Designing a minibinder against a Mytilus PRELI-like protein

A binder for the mitochondrial PRELI domain-containing protein 1 of Mytilus faces a chemically mixed site. Aromatic and aliphatic residues lie among charged ones across helices, strands and loops, and covering the oily groups risks stripping water from their polar neighbors.

Target sequence: MKFFSTLLPYNFNWDQVAVGLWQRYPNPKSKHVLTEDVVSRVLVGKKIFTKRLLTKKYNVPKWGRDGPKWYVTAIIEESVVDPVKKTMTTYTRNIDLKWFINVVEKCVYTVDPENRCKVIQEKSFWNTSKVFGFGRAIELYGYVKAKKDAQKTHEGFIQILEKLFPSDTFVPATVLATTGKERIKQTHGKATEMAKDATEKAKDKAKSRVFVPNS

Starting binder, 68 residues: MEELFEEFDRLNESRQSALGRAARSLSDRELRRLVEEAYERRVASPEFRERVRVARELLRRLAEEPDD

Predicted complex (target, then binder):
Amino acid sequence: MKFFSTLLPYNFNWDQVAVGLWQRYPNPKSKHVLTEDVVSRVLVGKKIFTKRLLTKKYNVPKWGRDGPKWYVTAIIEESVVDPVKKTMTTYTRNIDLKWFINVVEKCVYTVDPENRCKVIQEKSFWNTSKVFGFGRAIELYGYVKAKKDAQKTHEGFIQILEKLFPSDTFVPATVLATTGKERIKQTHGKATEMAKDATEKAKDKAKSRVFVPNS
Amino acid sequence: MEELFEEFDRLNESRQSALGRAARSLSDRELRRLVEEAYERRVASPEFRERVRVARELLRRLAEEPDD
């Protein structure tokens, strides 16, 4: 089993990040996410619980391959959005391709205690492979890829948030984003990249479903 | 409150992706371009702006209004 955790900053208000989470797919930085379907959504008290089924293209490394070069894989994401506490928690896990790798990702989004206009995402990742003779190599591959993807996923989410919430007074929004990013950026850039990579690897098993581009 | 949540849920209900079906026959470059085009159309649409507005209003009301 391989594990890592990282902190990823967003220079946006909490409600903006929450909306971004629900409007995240499809996007240019997660092109391997092929479909997104809400399986269930309920309001319990003031908390919103959502379960989404994602499908992703997953590329299998050459050394781990006896079959196809890539798969479409199925992923469940379960989330709780708590607007009172201004927290969001997501749990993401693959529900197929488990013969090859089991991946779990937990994300917790909270308001930065030093700046209420910033959100901190704590991303935790772990994987396990039971492929005889190759389990540790597959786990190491998933771990390294997840660390690389964490930064790309983080940057992609920021680009989505910038698109969703442009400012007519761009300078104030840009200044806030820059200030927060400078404090945290140096410690979290690589982690964003690696987390995205692991997510992509876990999700490529099954044949893809057709994307519906408009409502 | 429940009416607003129901509108939020309706605007964000499940949907299949044309992208998923097409990906079986596309190169990585073609897939990236298809995703980019779909994203730009979605973000530009009035339906997307309404989806965002309703989601923000729901979050605001849940955070600020008393229970019941």

All structures and outcomes here are computed: a prediction decides each comparison, and nothing is measured in an assay. A script makes each design by mutating the incumbent, the best binder so far. The starting binder has no reliably predicted position on the target.

1. S17L changes a binder loop and L62D changes helix 4, neither with established contacts. The pair likely makes a poorer binder than the incumbent. Placement remains uncertain, so contacts cannot explain the result.

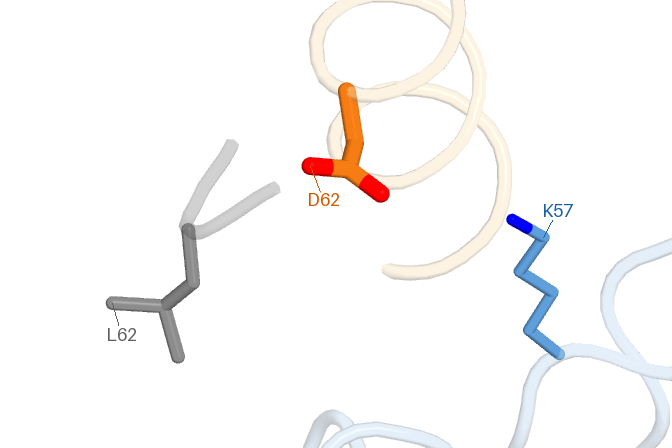
L62D with target Lys57, showing the old side chain in gray, the new in orange and target residues in blue. Dashes in these pictures mark polar contacts in a single prediction; only those that persist from model to model count as bonds in the text.

2. A18V enlarges a loop residue and R21E reverses a charge in helix 2, again without established contacts. With these mutations, predicted affinity rises, and this becomes the incumbent. The binder now has a defined position, with its Val18 against target Pro26 and its Glu21 making no consistent contact. Added nonpolar contact may help, but neither mutation is tested alone.

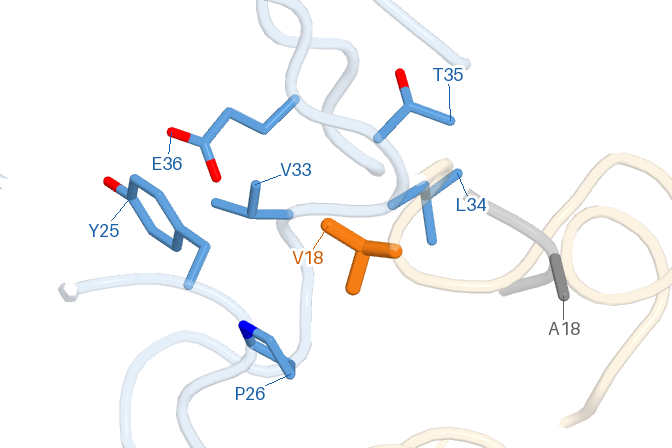
A18V with target Tyr25, Pro26, Leu34 and Thr35.

3. L62V shortens a helix 4 leucine nestled against target Leu43, Lys46, Ile48 and Pro83. The variant is predicted to lose affinity. It no longer docks convincingly, perhaps because valine cannot reach across this largely nonpolar patch and suits a helix less well.

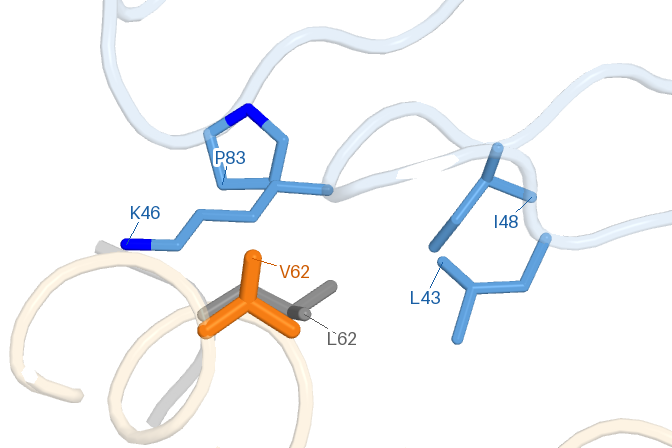
L62V with target Leu43, Lys46, Ile48 and Pro83.

4. R32V replaces a helix 3 arginine lying against target Lys31, and L59M a helix 4 leucine touching target Trp14, Asp15, Trp22 and Pro83. The predicted effect is unfavorable. No reliable placement emerges, and either mutation could be responsible.

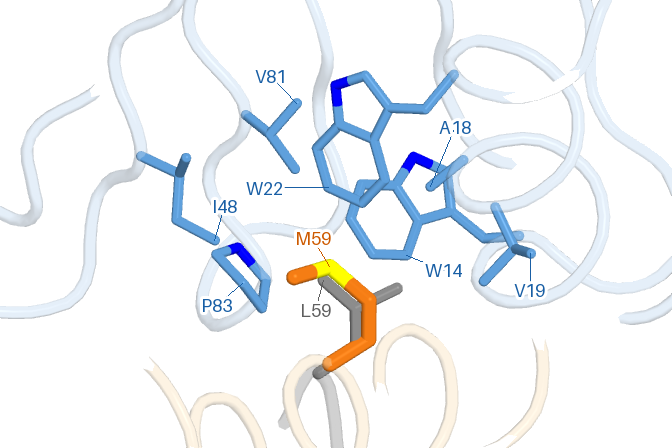
L59M with target Trp14, Trp22 and Pro83.

5. Y39R replaces a helix 3 tyrosine resting on target Asn27, Pro28, Ile160 and Lys163, while P66D changes a loop proline grazing target Lys46. This is likely a poorer binder than the incumbent. Its position is uncertain, though arginine beside target Lys163 could plausibly cause repulsion.

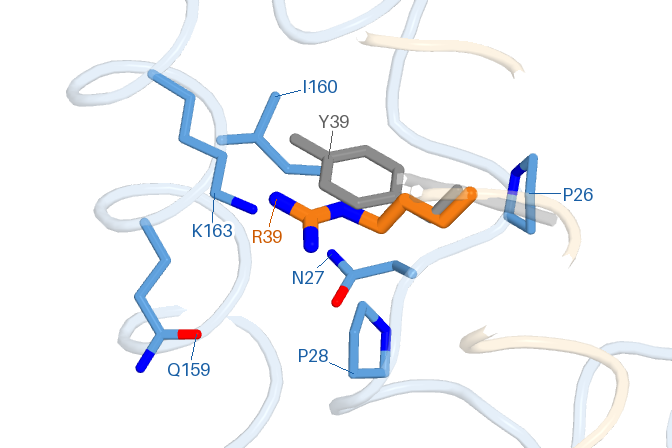
Y39R with target Asn27, Pro28, Ile160 and Lys163.

6. L19F alters a loop contact with target Leu34. In helix 4, R51Q, A55V and L62Q change residues that respectively graze target Gln23, touch Trp22 and cover the Leu43 patch. Should the binder carry all four, its affinity is expected to fall sharply. Docking becomes unreliable. A polar amide on that oily patch is one suspect, consistent with the sensitivity seen in design 3.

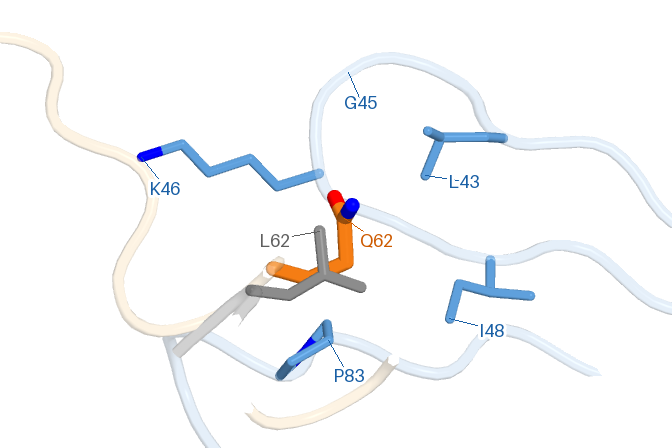
L62Q with target Leu43, Lys46, Ile48 and Pro83.

7. E36D and Y39R change helix 3 residues that both touch target Pro28. A63L enlarges a helix 4 residue against target Pro83, and E65H changes a loop residue whose backbone hydrogen-bonds to target Lys46. The variant loses a great deal of predicted affinity. Without a dependable placement, contacts cannot apportion the loss.

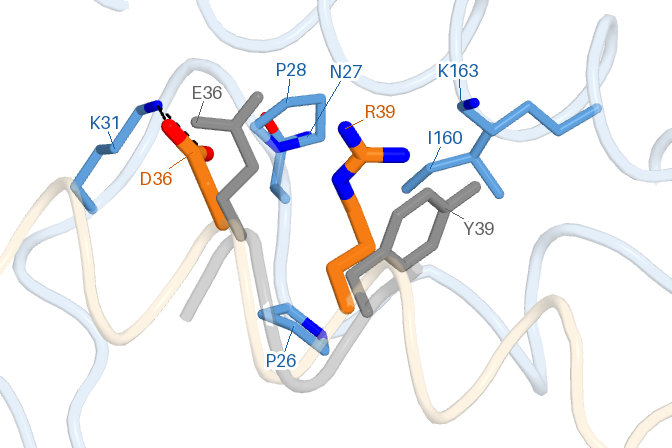
Y39R and E36D with target Pro28, Lys31, Ile160 and Lys163.

8. F5N removes a helix 1 ring from target Arg41, Val42, Leu43 and Ile48, and L31Y changes a helix 3 contact with target Lys31 and Leu34. Y39R, by target Lys163, and R51M, by target Gln23, accompany them. The computed effect is unfavorable, and placement is unresolved. All three designs with binder Arg39 fare worse, which casts suspicion on it without isolating it.

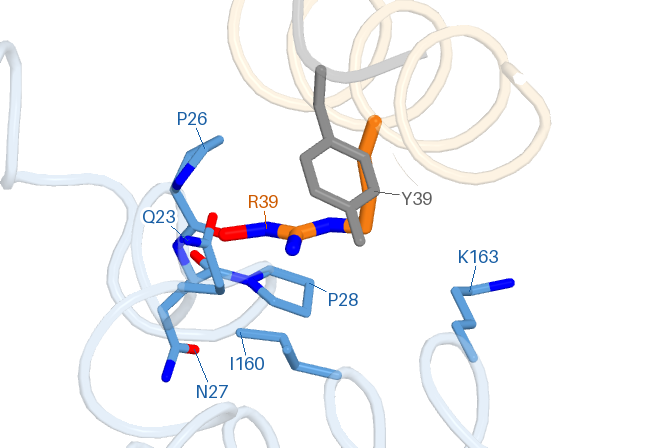
Y39R with target Pro28, Ile160 and Lys163.

9. V35S changes a helix 3 contact with target Asn27 and Lys31, Y39N removes the ring against target Ile160, and L59W enlarges the residue against target Trp22. The result is likely on par with the incumbent, which stays. Binder Ser35 and Asn39 only brush the surface, while Trp59 meets target Asp15, Ala18, Val19, Trp22, Ile48 and Val81. Gains there may offset looser packing along helix 3.

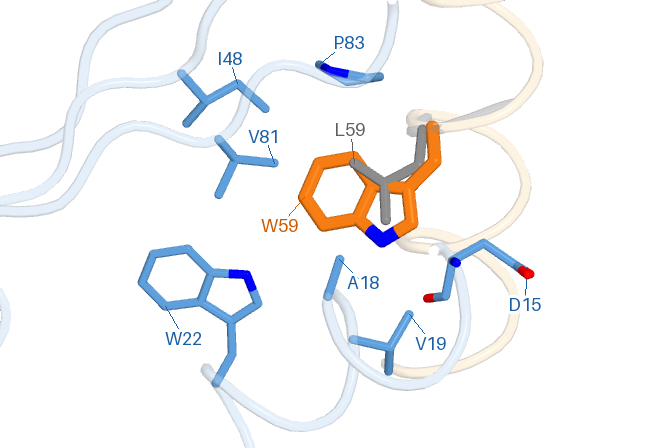
L59W with target Ala18, Val19, Trp22, Ile48 and Val81.

10. R24A trims a helix 2 arginine lying on target Val72. With this mutation, predicted affinity rises, giving a new incumbent. Binder Ala24 touches target Trp70, and its backbone hydrogen-bonds to target Lys57. Binder Asp28 also gains a hydrogen bond to target His32. A small, uncharged side chain probably lets the backbone approach more closely.

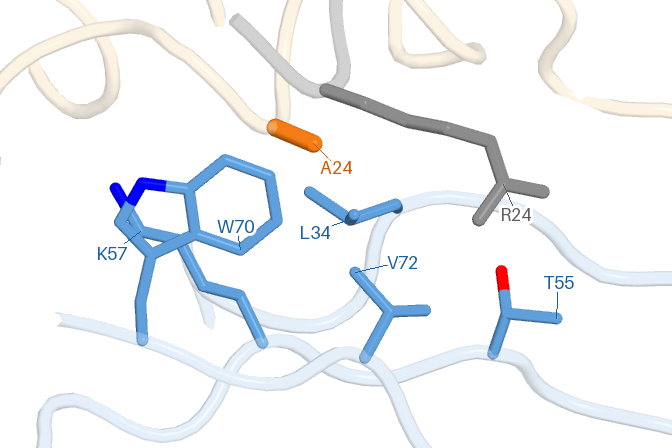
R24A with target Lys57, Trp70 and Val72.

11. F5Y adds a hydroxyl near target Arg41, and Y39F removes one near target Ile160. In the loop, E13G replaces a residue lacking consistent contacts, and Q16R one skimming target Tyr25, Pro26 and Glu36. The variant gains predicted affinity and is carried forward. Binder Tyr5 hydrogen-bonds to the backbones of target Arg41 and Val42, binder Arg16 pairs backbones with target Glu36, and binder Phe39 retains most of the ring contacts. The new hydrogen bonds may contribute, but no mutation earns sole credit.

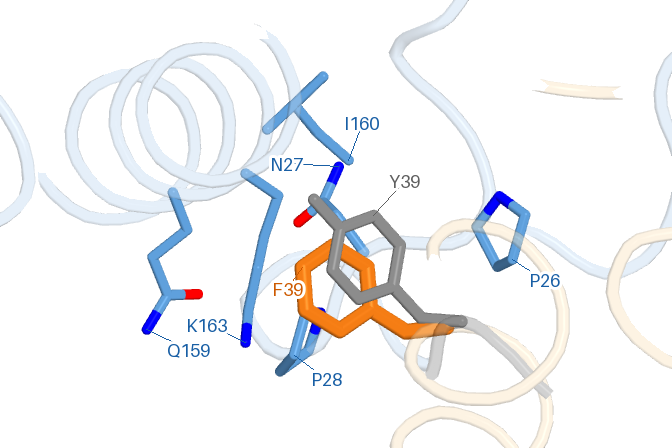
Y39F with target Pro28, Ile160 and Lys163.

12. R56L replaces a helix 4 arginine that forms a salt bridge with target Asp15 and touches Phe165. Little effect is predicted, and the incumbent stays. Leucine lies against target Asp15, Val19 and Phe165, apparently trading the ion pair for comparable nonpolar contact.

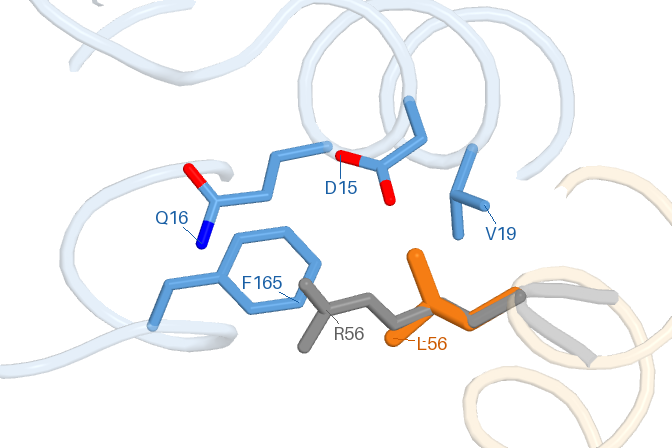
R56L with target Asp15, Val19 and Phe165.

13. R15M replaces a loop arginine salt-bridged to target Glu36, and A38V enlarges a helix 3 residue against target Pro26. Predicted binding is on par with the incumbent, so neither is kept. Both new residues touch the target only lightly, suggesting that the salt bridge is dispensable or compensated elsewhere.

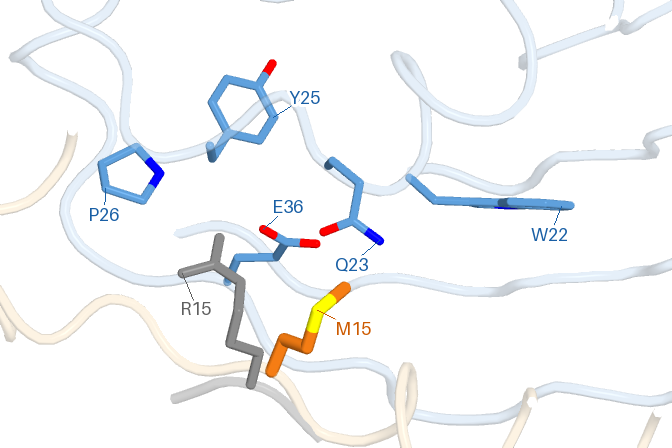
R15M with target Gln23 and Glu36.

14. A24M lengthens the helix 2 alanine beside target Lys57 and Trp70. Should the binder carry it, affinity is expected to fall. Methionine reaches target Leu34, Trp70 and Val72, but hydrogen bonds disappear between binder Gly20 and target Leu34, and between binder Arg42 and target Gln23. As with arginine here, bulk may disturb the surrounding fit.

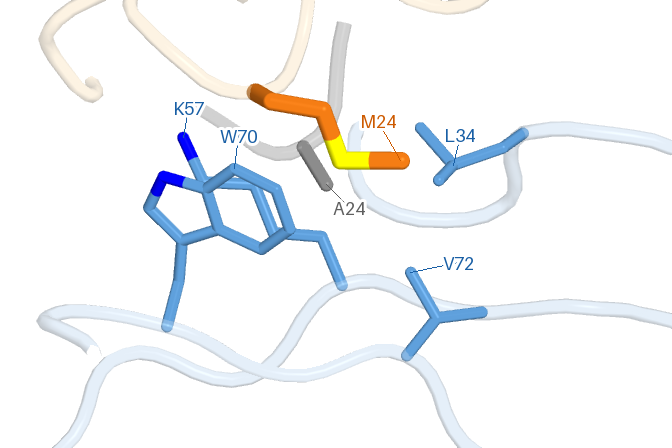
A24M with target Leu34, Lys57, Trp70 and Val72.

15. R42Q replaces a helix 3 arginine hydrogen-bonded to target Gln23 and Tyr25. In helix 4, A55S changes a contact with target Val19 and Trp22, and R56L again replaces the partner of target Asp15. The variant gains modelled affinity and becomes the incumbent. Binder Gln42 rests on target Pro26, serine keeps alanine's contacts, and binder Arg51 now hydrogen-bonds to target Gln23. Since R56L alone is neutral, the gain presumably involves at least one companion mutation.

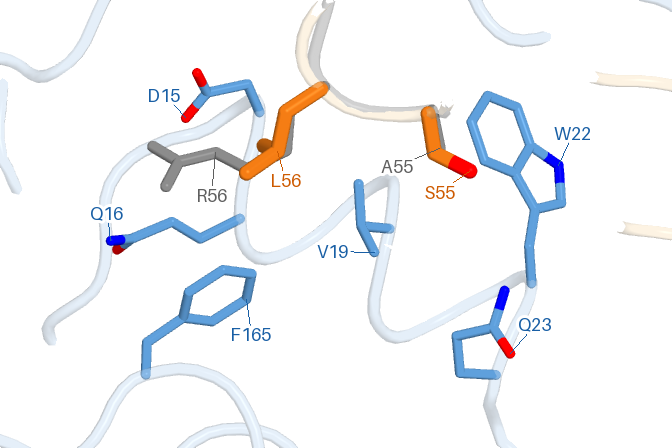
R56L and A55S with target Asp15, Val19, Trp22 and Phe165.

16. R15K, V18F and G20I alter the binder loop. The arginine pairs with target Glu36, the valine touches target Pro26 and Thr35, and both valine and glycine form backbone hydrogen bonds with target Leu34. The predicted effect is unfavorable. Binder Lys15 pairs backbones with target Glu36, but binder Phe18 and Ile20 make no lasting contact, perhaps because they are too bulky to lie along the strand.

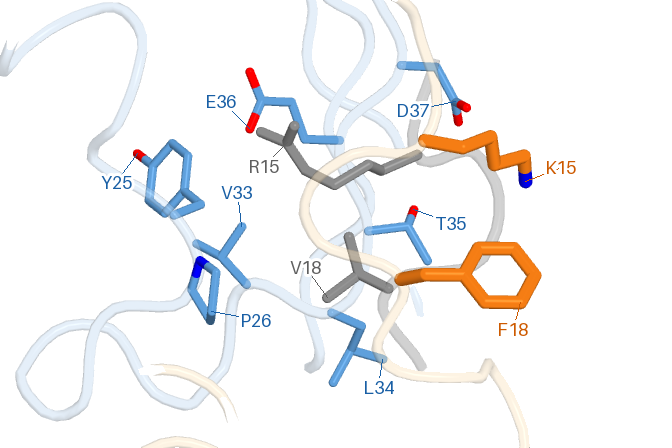
R15K and V18F with target Pro26, Leu34, Thr35 and Glu36.

17. L19V and E65A change loop residues whose backbones hydrogen-bond to target Leu34 and Lys46, respectively. The design is likely on par with the incumbent, which stays. Both bonds persist, probably because neither depends on the original side chain.

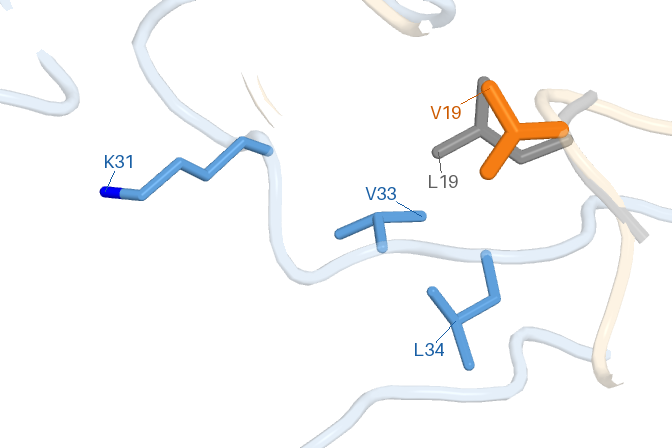
L19V with target Lys31, Val33 and Leu34.

Design 15 is the best overall, predicted to bind far better than the start. It carries F5Y, E13G, Q16R, A18V, R21E, R24A, Y39F, R42Q, A55S and R56L.

Final sequence: MEELYEEFDRLNGSRRSVLGEAAASLSDRELRRLVEEAFERQVASPEFRERVRVSLELLRRLAEEPDD

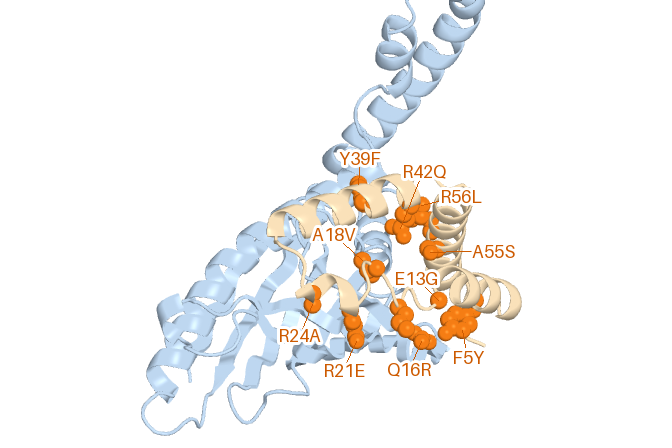
The final complex, with the target pale blue, the binder pale orange and side chains that differ from the start as orange spheres.

The predictions favor nonpolar packing supported by backbone hydrogen bonds. In binder helix 4, they favor Leu62 against target Leu43, Ile48 and Pro83, and a sizable hydrophobic residue at position 59 against target Trp22. Binder position 56 accepts either arginine or leucine. Aromatic rings appear to suit binder position 5, beside target Arg41 and Leu43, and position 39, against target Pro28 and Ile160, although that evidence comes from combined mutations.

Along the target strand from Leu34 to Glu36, the predictions favor a closely fitting binder loop with compact Val18 and Gly20, followed by a small Ala24 beside target Trp70. They disfavor long side chains at binder position 24 and shortening Leu62. Less certainly, they also disfavor polar residues at 62, arginine at 39 and added bulk at 18 and 20.